# Mutating a minibinder against a Telluria tail assembly chaperone

The target was a tail assembly chaperone from the Telluria group, or possibly one domain of it: MIKITPNPTYSTPVTVELPGDNGRVEKVVFTAVFRRLTISEIEDIHKRLAGPTVDADGTADTTVATLNDDELVRDVMVGWKDVQGDDGQQLEFNDANLTALLQIFPVRPTLVRKFFETISNARAKN

The starting design was a 63-residue minibinder: MTLREYLESASDAEAVRFMREFIEEFGEEFPALAPQRKYPSRRLFSYFYDEAEESFQEWLRRQ

The target site offered hydrophobic side chains on helices (Leu49, Val112 and Phe116) among polar and charged ones (Glu43, His46, Lys47, Asp69, Arg113 and Glu117). Loop residues such as Ala50, Leu67, Asn68 and Ser120 completed it. The binder faced this surface with its third and fourth helices and the loop between them.

All structures and outcomes here came from computational prediction, and real binding may differ. Each design was made from the best one so far, called the parent, and compared with it.

## 1. Arg43Tyr

Arg43Tyr, in the binder's fourth helix, was a predicted loss. The arginine had formed a salt bridge with target Asp69 and a hydrogen bond to the backbone of target Leu67. With tyrosine, the binder could not be placed reliably, perhaps because the charge pairing was gone.

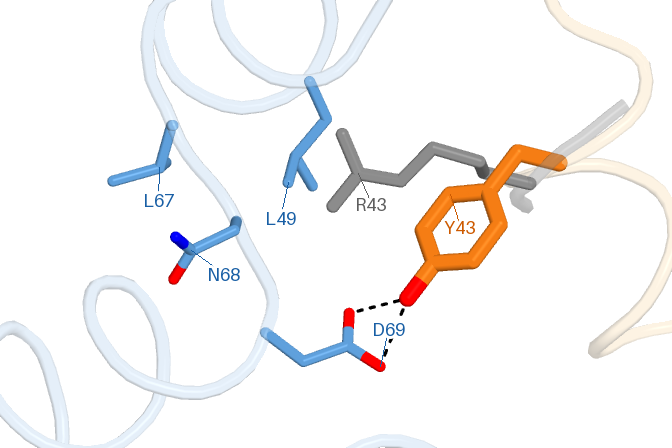
Arg43Tyr, with the old side chain gray, the new one orange, and target Leu49, Leu67, Asn68 and Asp69 blue. These views use one predicted model apiece and draw its polar contacts as dashes; the description keeps to bonds found in a majority of the models.

## 2. Arg20Trp

Arg20Trp scored about level with the parent and was not kept. This second-helix arginine had only grazed target Asp55, and tryptophan found no lasting partner. Elsewhere, binder Leu44 picked up a contact with target Leu49.

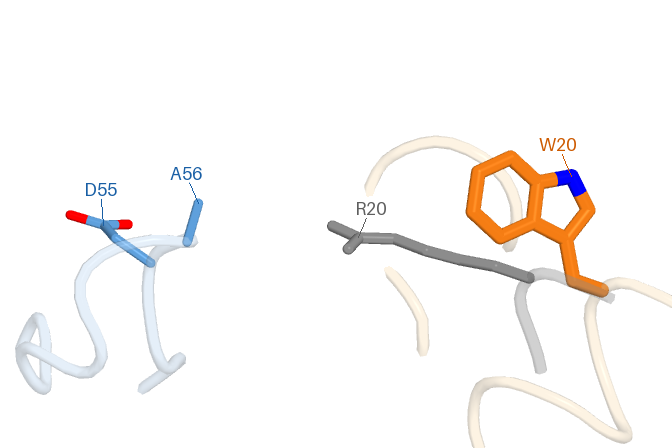
Arg20Trp with target Asp55 and Ala56.

## 3. Arg43Lys

Arg43Lys outperformed the parent in silico and replaced it. Lysine gave up the hydrogen bond to target Leu67 but kept the Asp69 salt bridge and lay against target Leu49 and Asn68. Binder Leu44 also reached Leu49, while binder Pro31 lost its packing against target Ser120. The slimmer cation may have fitted this spot better.

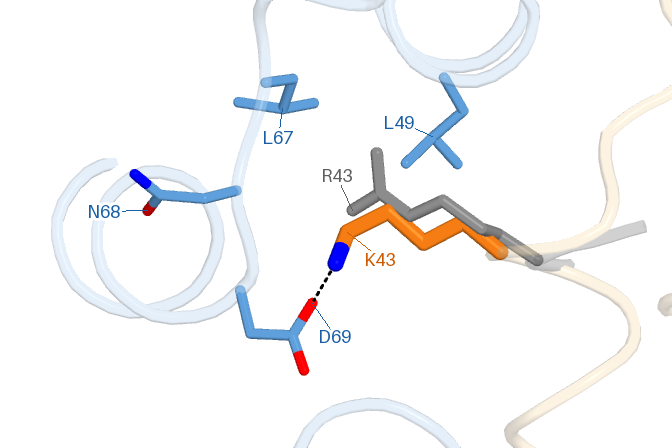
Arg43Lys with target Leu49, Leu67, Asn68 and Asp69.

## 4. Arg37Val + Tyr39Phe + Leu44Tyr

Arg37Val + Tyr39Phe + Leu44Tyr scored below the parent. Position 37 had no stable target contact either way. Phe39 preserved the loop's packing but lacked the hydroxyl that had bonded to target Glu43, and Tyr44 traded target Leu49 for His46 while staying on Phe116. Binder Ala32 came off Phe116, and binder Phe48 and Glu51 stopped packing against target Arg113. No single mutation could be blamed.

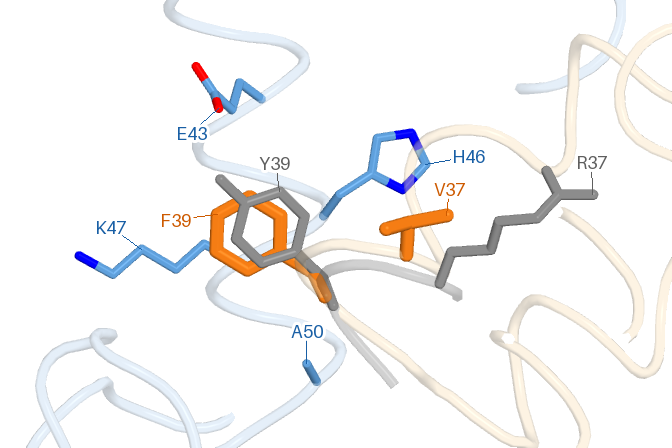
Tyr39Phe and Arg37Val with target Glu43, His46, Lys47 and Ala50.

## 5. Leu44Tyr

Leu44Tyr alone was predicted to be severely damaging. Leucine had rested on target Leu49 and Phe116, and the variant had no dependable binding pose. This parent may have accommodated the larger ring poorly, although the milder loss in design 4 suggested that other positions mattered.

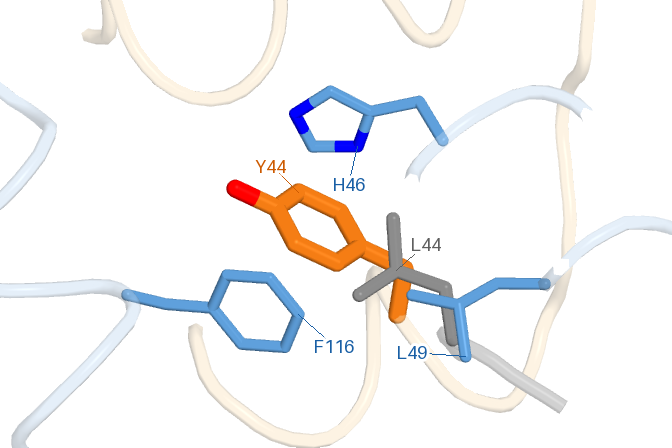
Leu44Tyr with target His46, Leu49 and Phe116.

## 6. Ala32Thr

Ala32Thr brought a large predicted loss. The third-helix alanine had touched target Phe116, and threonine left the binder's placement uncertain. A hydroxyl may have been unwelcome beside that nonpolar ring.

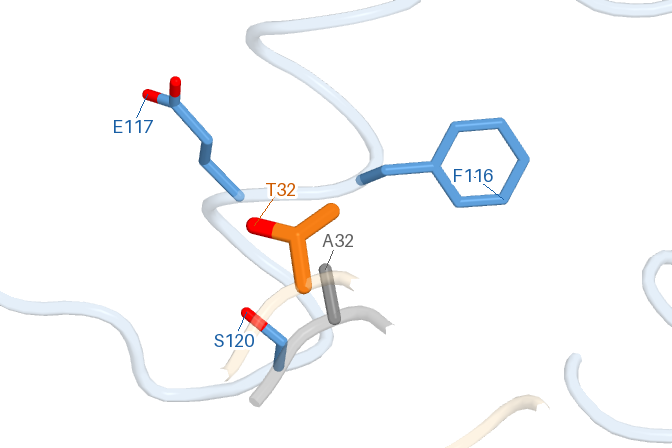
Ala32Thr with target Phe116, Glu117 and Ser120.

## 7. Lys38Arg + Ser41Pro + Tyr47Ile

Lys38Arg + Ser41Pro + Tyr47Ile scored far below the parent, with no trustworthy complex. Lys38 had paired with target Glu43, and Ser41 had hydrogen-bonded to the backbone of target Leu49. Tyr47 had bonded to target Asp69 while covering Val112 and Arg113. Proline and isoleucine both removed hydroxyls, a plausible cost, but their effects were not separated.

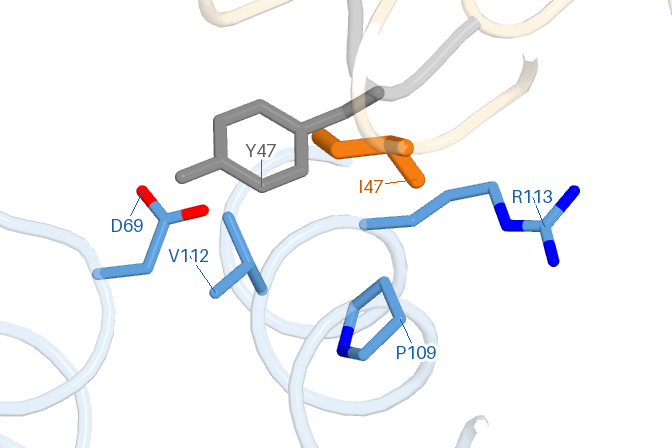
Tyr47Ile with target Asp69, Pro109, Val112 and Arg113.

## 8. Gln36Leu

Gln36Leu badly underperformed in silico. The glutamine, on the third helix, had made no consistent contact with the target, yet the variant could not be docked convincingly. The contacts did not explain this result.

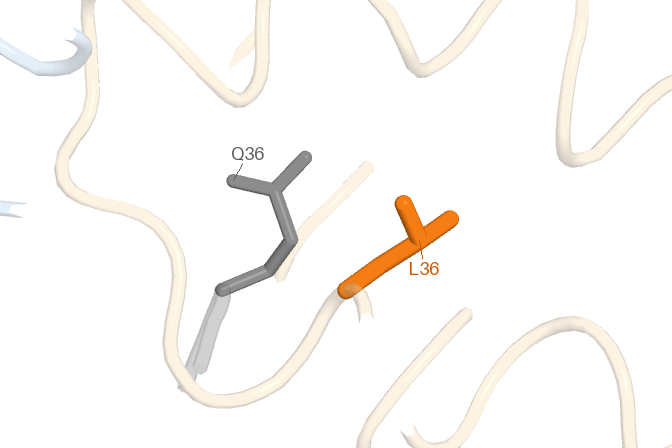
Gln36Leu laid onto the parent's pose, with no target residue close enough to draw.

## 9. Ala32Val + Gln36Leu + Arg37Val

Ala32Val + Gln36Leu + Arg37Val produced a large predicted gain, and all three were carried forward. Val32 kept alanine's contact with target Phe116 and extended to Ser120, while positions 36 and 37 stayed off the interface. Binder Ser41 and Leu44 lost packing against target Leu49, as did binder Glu51 against target Arg113.

Valine is shaped like threonine but is wholly nonpolar, which may have suited Phe116. This design alone could not assign the credit.

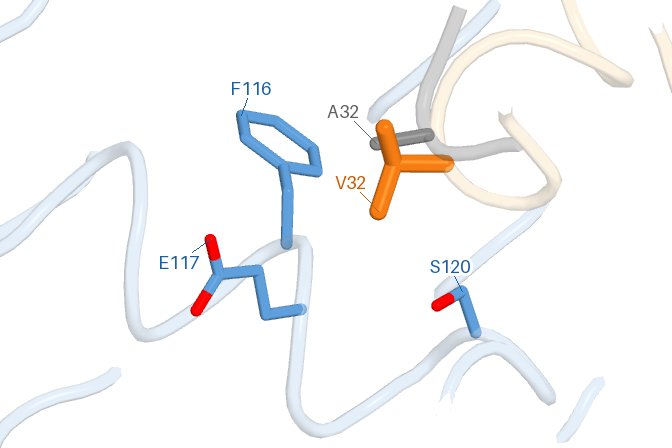
Ala32Val with target Phe116, Glu117 and Ser120.

## 10. Val16Gln + Glu28Asp + Glu51Arg

Val16Gln + Glu28Asp + Glu51Arg was predicted to be tolerated, without improving on the parent. Gln16 lost valine's contact with target Val54, and position 28 remained unengaged. Arg51 formed a salt bridge with target Glu117 but sat near target Arg113, so attraction and repulsion may have cancelled.

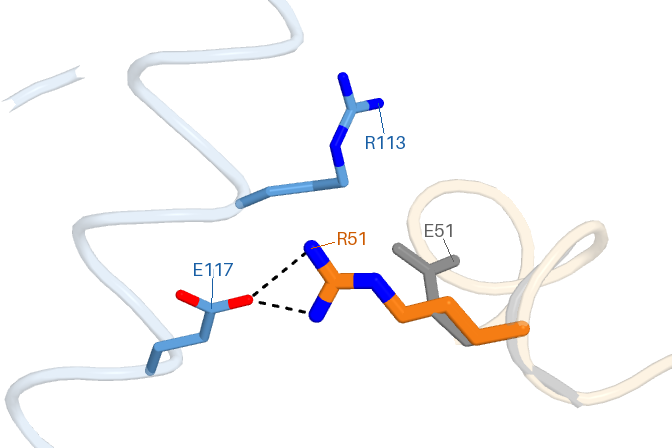
Glu51Arg with target Arg113 and Glu117.

## 11. Tyr39Phe

Tyr39Phe left the score essentially unchanged, and the parent stayed. Phenylalanine lost both the hydrogen bond and the packing with target Glu43 but still lay across His46 and Lys47. Binder Ser41 regained packing with target Leu49. The tyrosine hydroxyl appeared dispensable here.

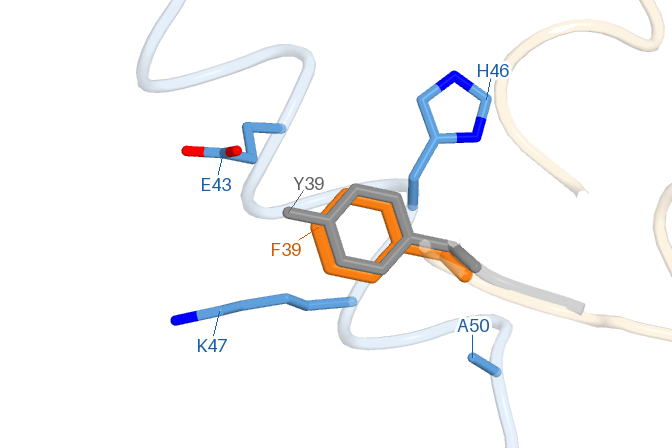
Tyr39Phe with target Glu43, His46, Lys47 and Ala50.

## 12. Val32Ala

The reversion Val32Ala scored far below the parent. Without valine spanning target Phe116 and Ser120, no reliable pose emerged. Leu36 and Val37 therefore could not deliver the gain of design 9 without Val32, though whether they helped it remained untested.

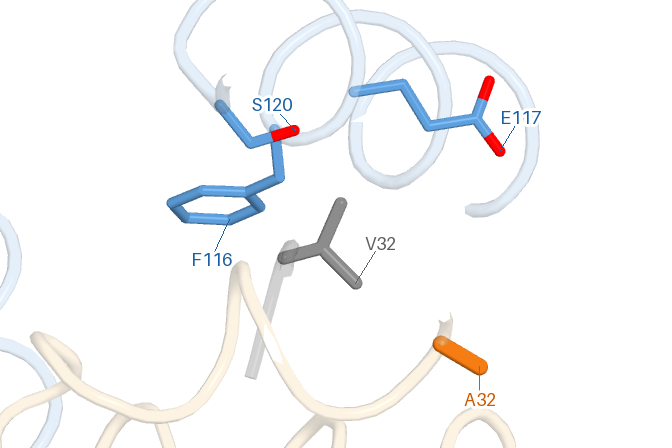
Val32Ala laid onto the parent's pose, with target Phe116, Glu117 and Ser120.

## 13. Glu28Arg + Tyr39Lys + Tyr47His

Glu28Arg + Tyr39Lys + Tyr47His was predicted to be highly damaging, and the pose became uncertain. Glu28 had had no regular partner, but Tyr39 had covered target Glu43, His46 and Lys47, and Tyr47 had met target Asp69, Pro109, Val112 and Arg113. Replacing both broad rings was a likely cause, though neither change was isolated.

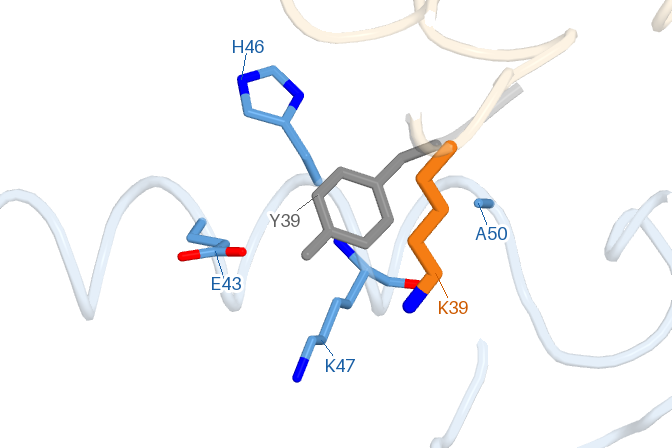
Tyr39Lys laid onto the parent's pose, with target Glu43, His46, Lys47 and Ala50.

## 14. Leu44Tyr

Leu44Tyr scored above the parent this time and was adopted. Leucine had been touching only target Phe116, whereas tyrosine reached His46, Leu49 and Phe116 together. The same mutation had caused a large loss in design 5, and the two parents differed only at positions 32, 36 and 37. Those changes may have seated the binder so that the ring could fit.

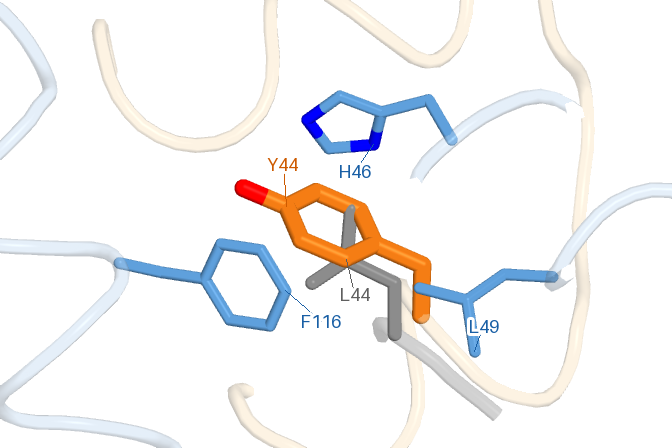
Leu44Tyr with target His46, Leu49 and Phe116.

## 15. Pro31Thr + Val32Ser + Tyr47His

Pro31Thr + Val32Ser + Tyr47His underperformed in silico by a wide margin. The binder shifted, with Thr31 hydrogen-bonding to the backbone of target Asn121, Ser32 to target Ser120 and His47 to target Asp69. Positions 32 and 47 both lost their packing against target Phe116, and the polar contacts apparently did not compensate.

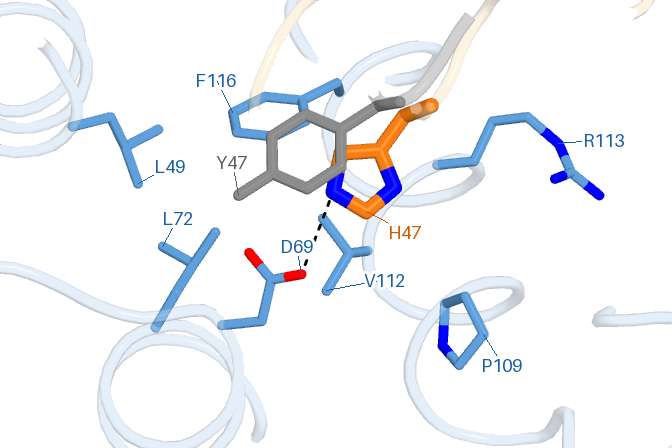
Tyr47His with target residues including Asp69, Pro109, Val112, Arg113 and Phe116.

## 16. Glu51Arg

Glu51Arg alone was neutral by the score and was left behind. Glutamate had sat near the like-charged target Glu117. Arginine turned that into a salt bridge but approached target Arg113, seemingly exchanging one repulsion for another.

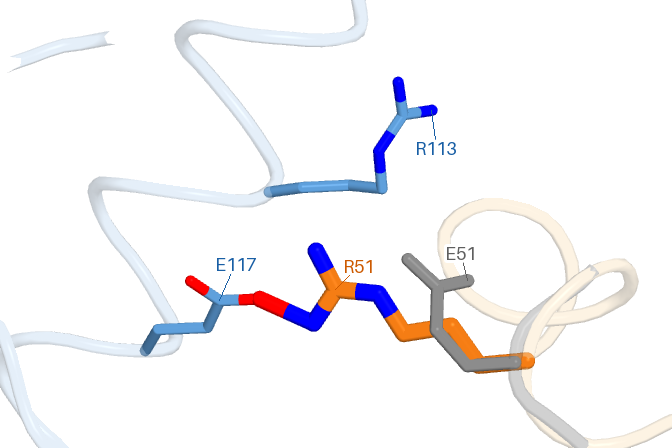
Glu51Arg with target Arg113 and Glu117.

## 17. Val32Ser

Val32Ser was inferior to the parent by the score. Valine had packed against target Phe116 and Ser120, while serine only brushed them and Glu117. The smaller, polar side chain probably covered this patch less well, and valine stayed.

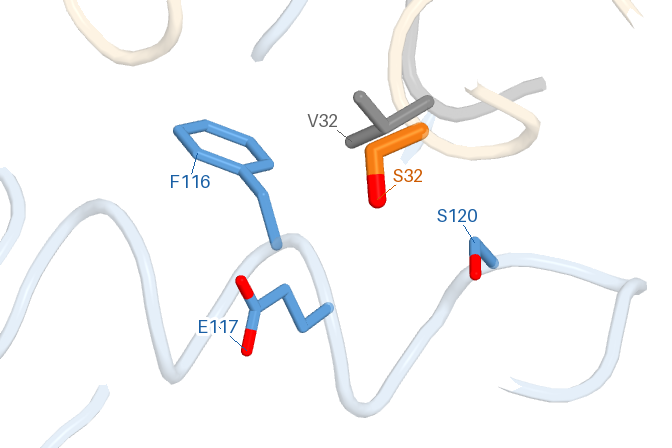
Val32Ser with target Phe116, Glu117 and Ser120.

## The final design

Design 14 was the best overall, scoring far above the start with a confidently predicted interface. It carried Ala32Val + Gln36Leu + Arg37Val + Arg43Lys + Leu44Tyr.

Its sequence was: MTLREYLESASDAEAVRFMREFIEEFGEEFPVLAPLVKYPSRKYFSYFYDEAEESFQEWLRRQ

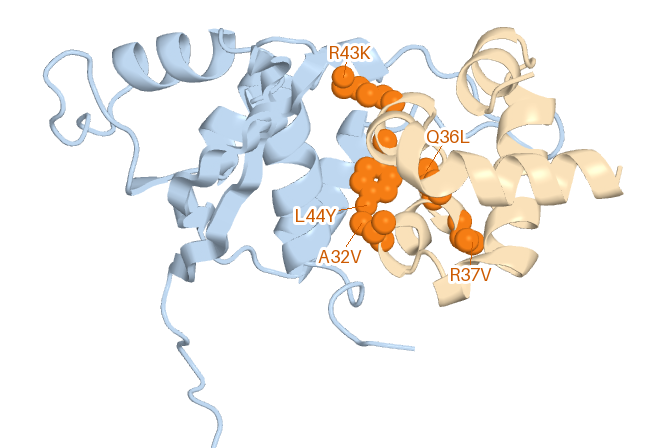
The final complex, with the target pale blue, the binder pale orange and side chains that differ from the start as orange spheres.

## What this target wants from a binder

The predictions favored nonpolar coverage of target Phe116 by binder positions 32, 44 and 47. Valine suited position 32, where alanine, serine and threonine each scored below their parents. Tyrosine at 44 linked that patch to target His46 and Leu49, but helped only with Val32, Leu36 and Val37 in place.

Around target Asp69, the preferred binder residues were lysine at 43 for a salt bridge and tyrosine at 47 for a hydrogen bond and packing, although Tyr47 was only replaced alongside other mutations. In the binder's loop, either tyrosine or phenylalanine served at 39 against target His46 and Lys47, and Ser41 bonded to the target backbone.

The predictions argued against polar residues at 32, losing the charge at 43, and stripping away the interface's broad aromatic rings. A new salt bridge at 51, beside a like charge, brought no predicted gain.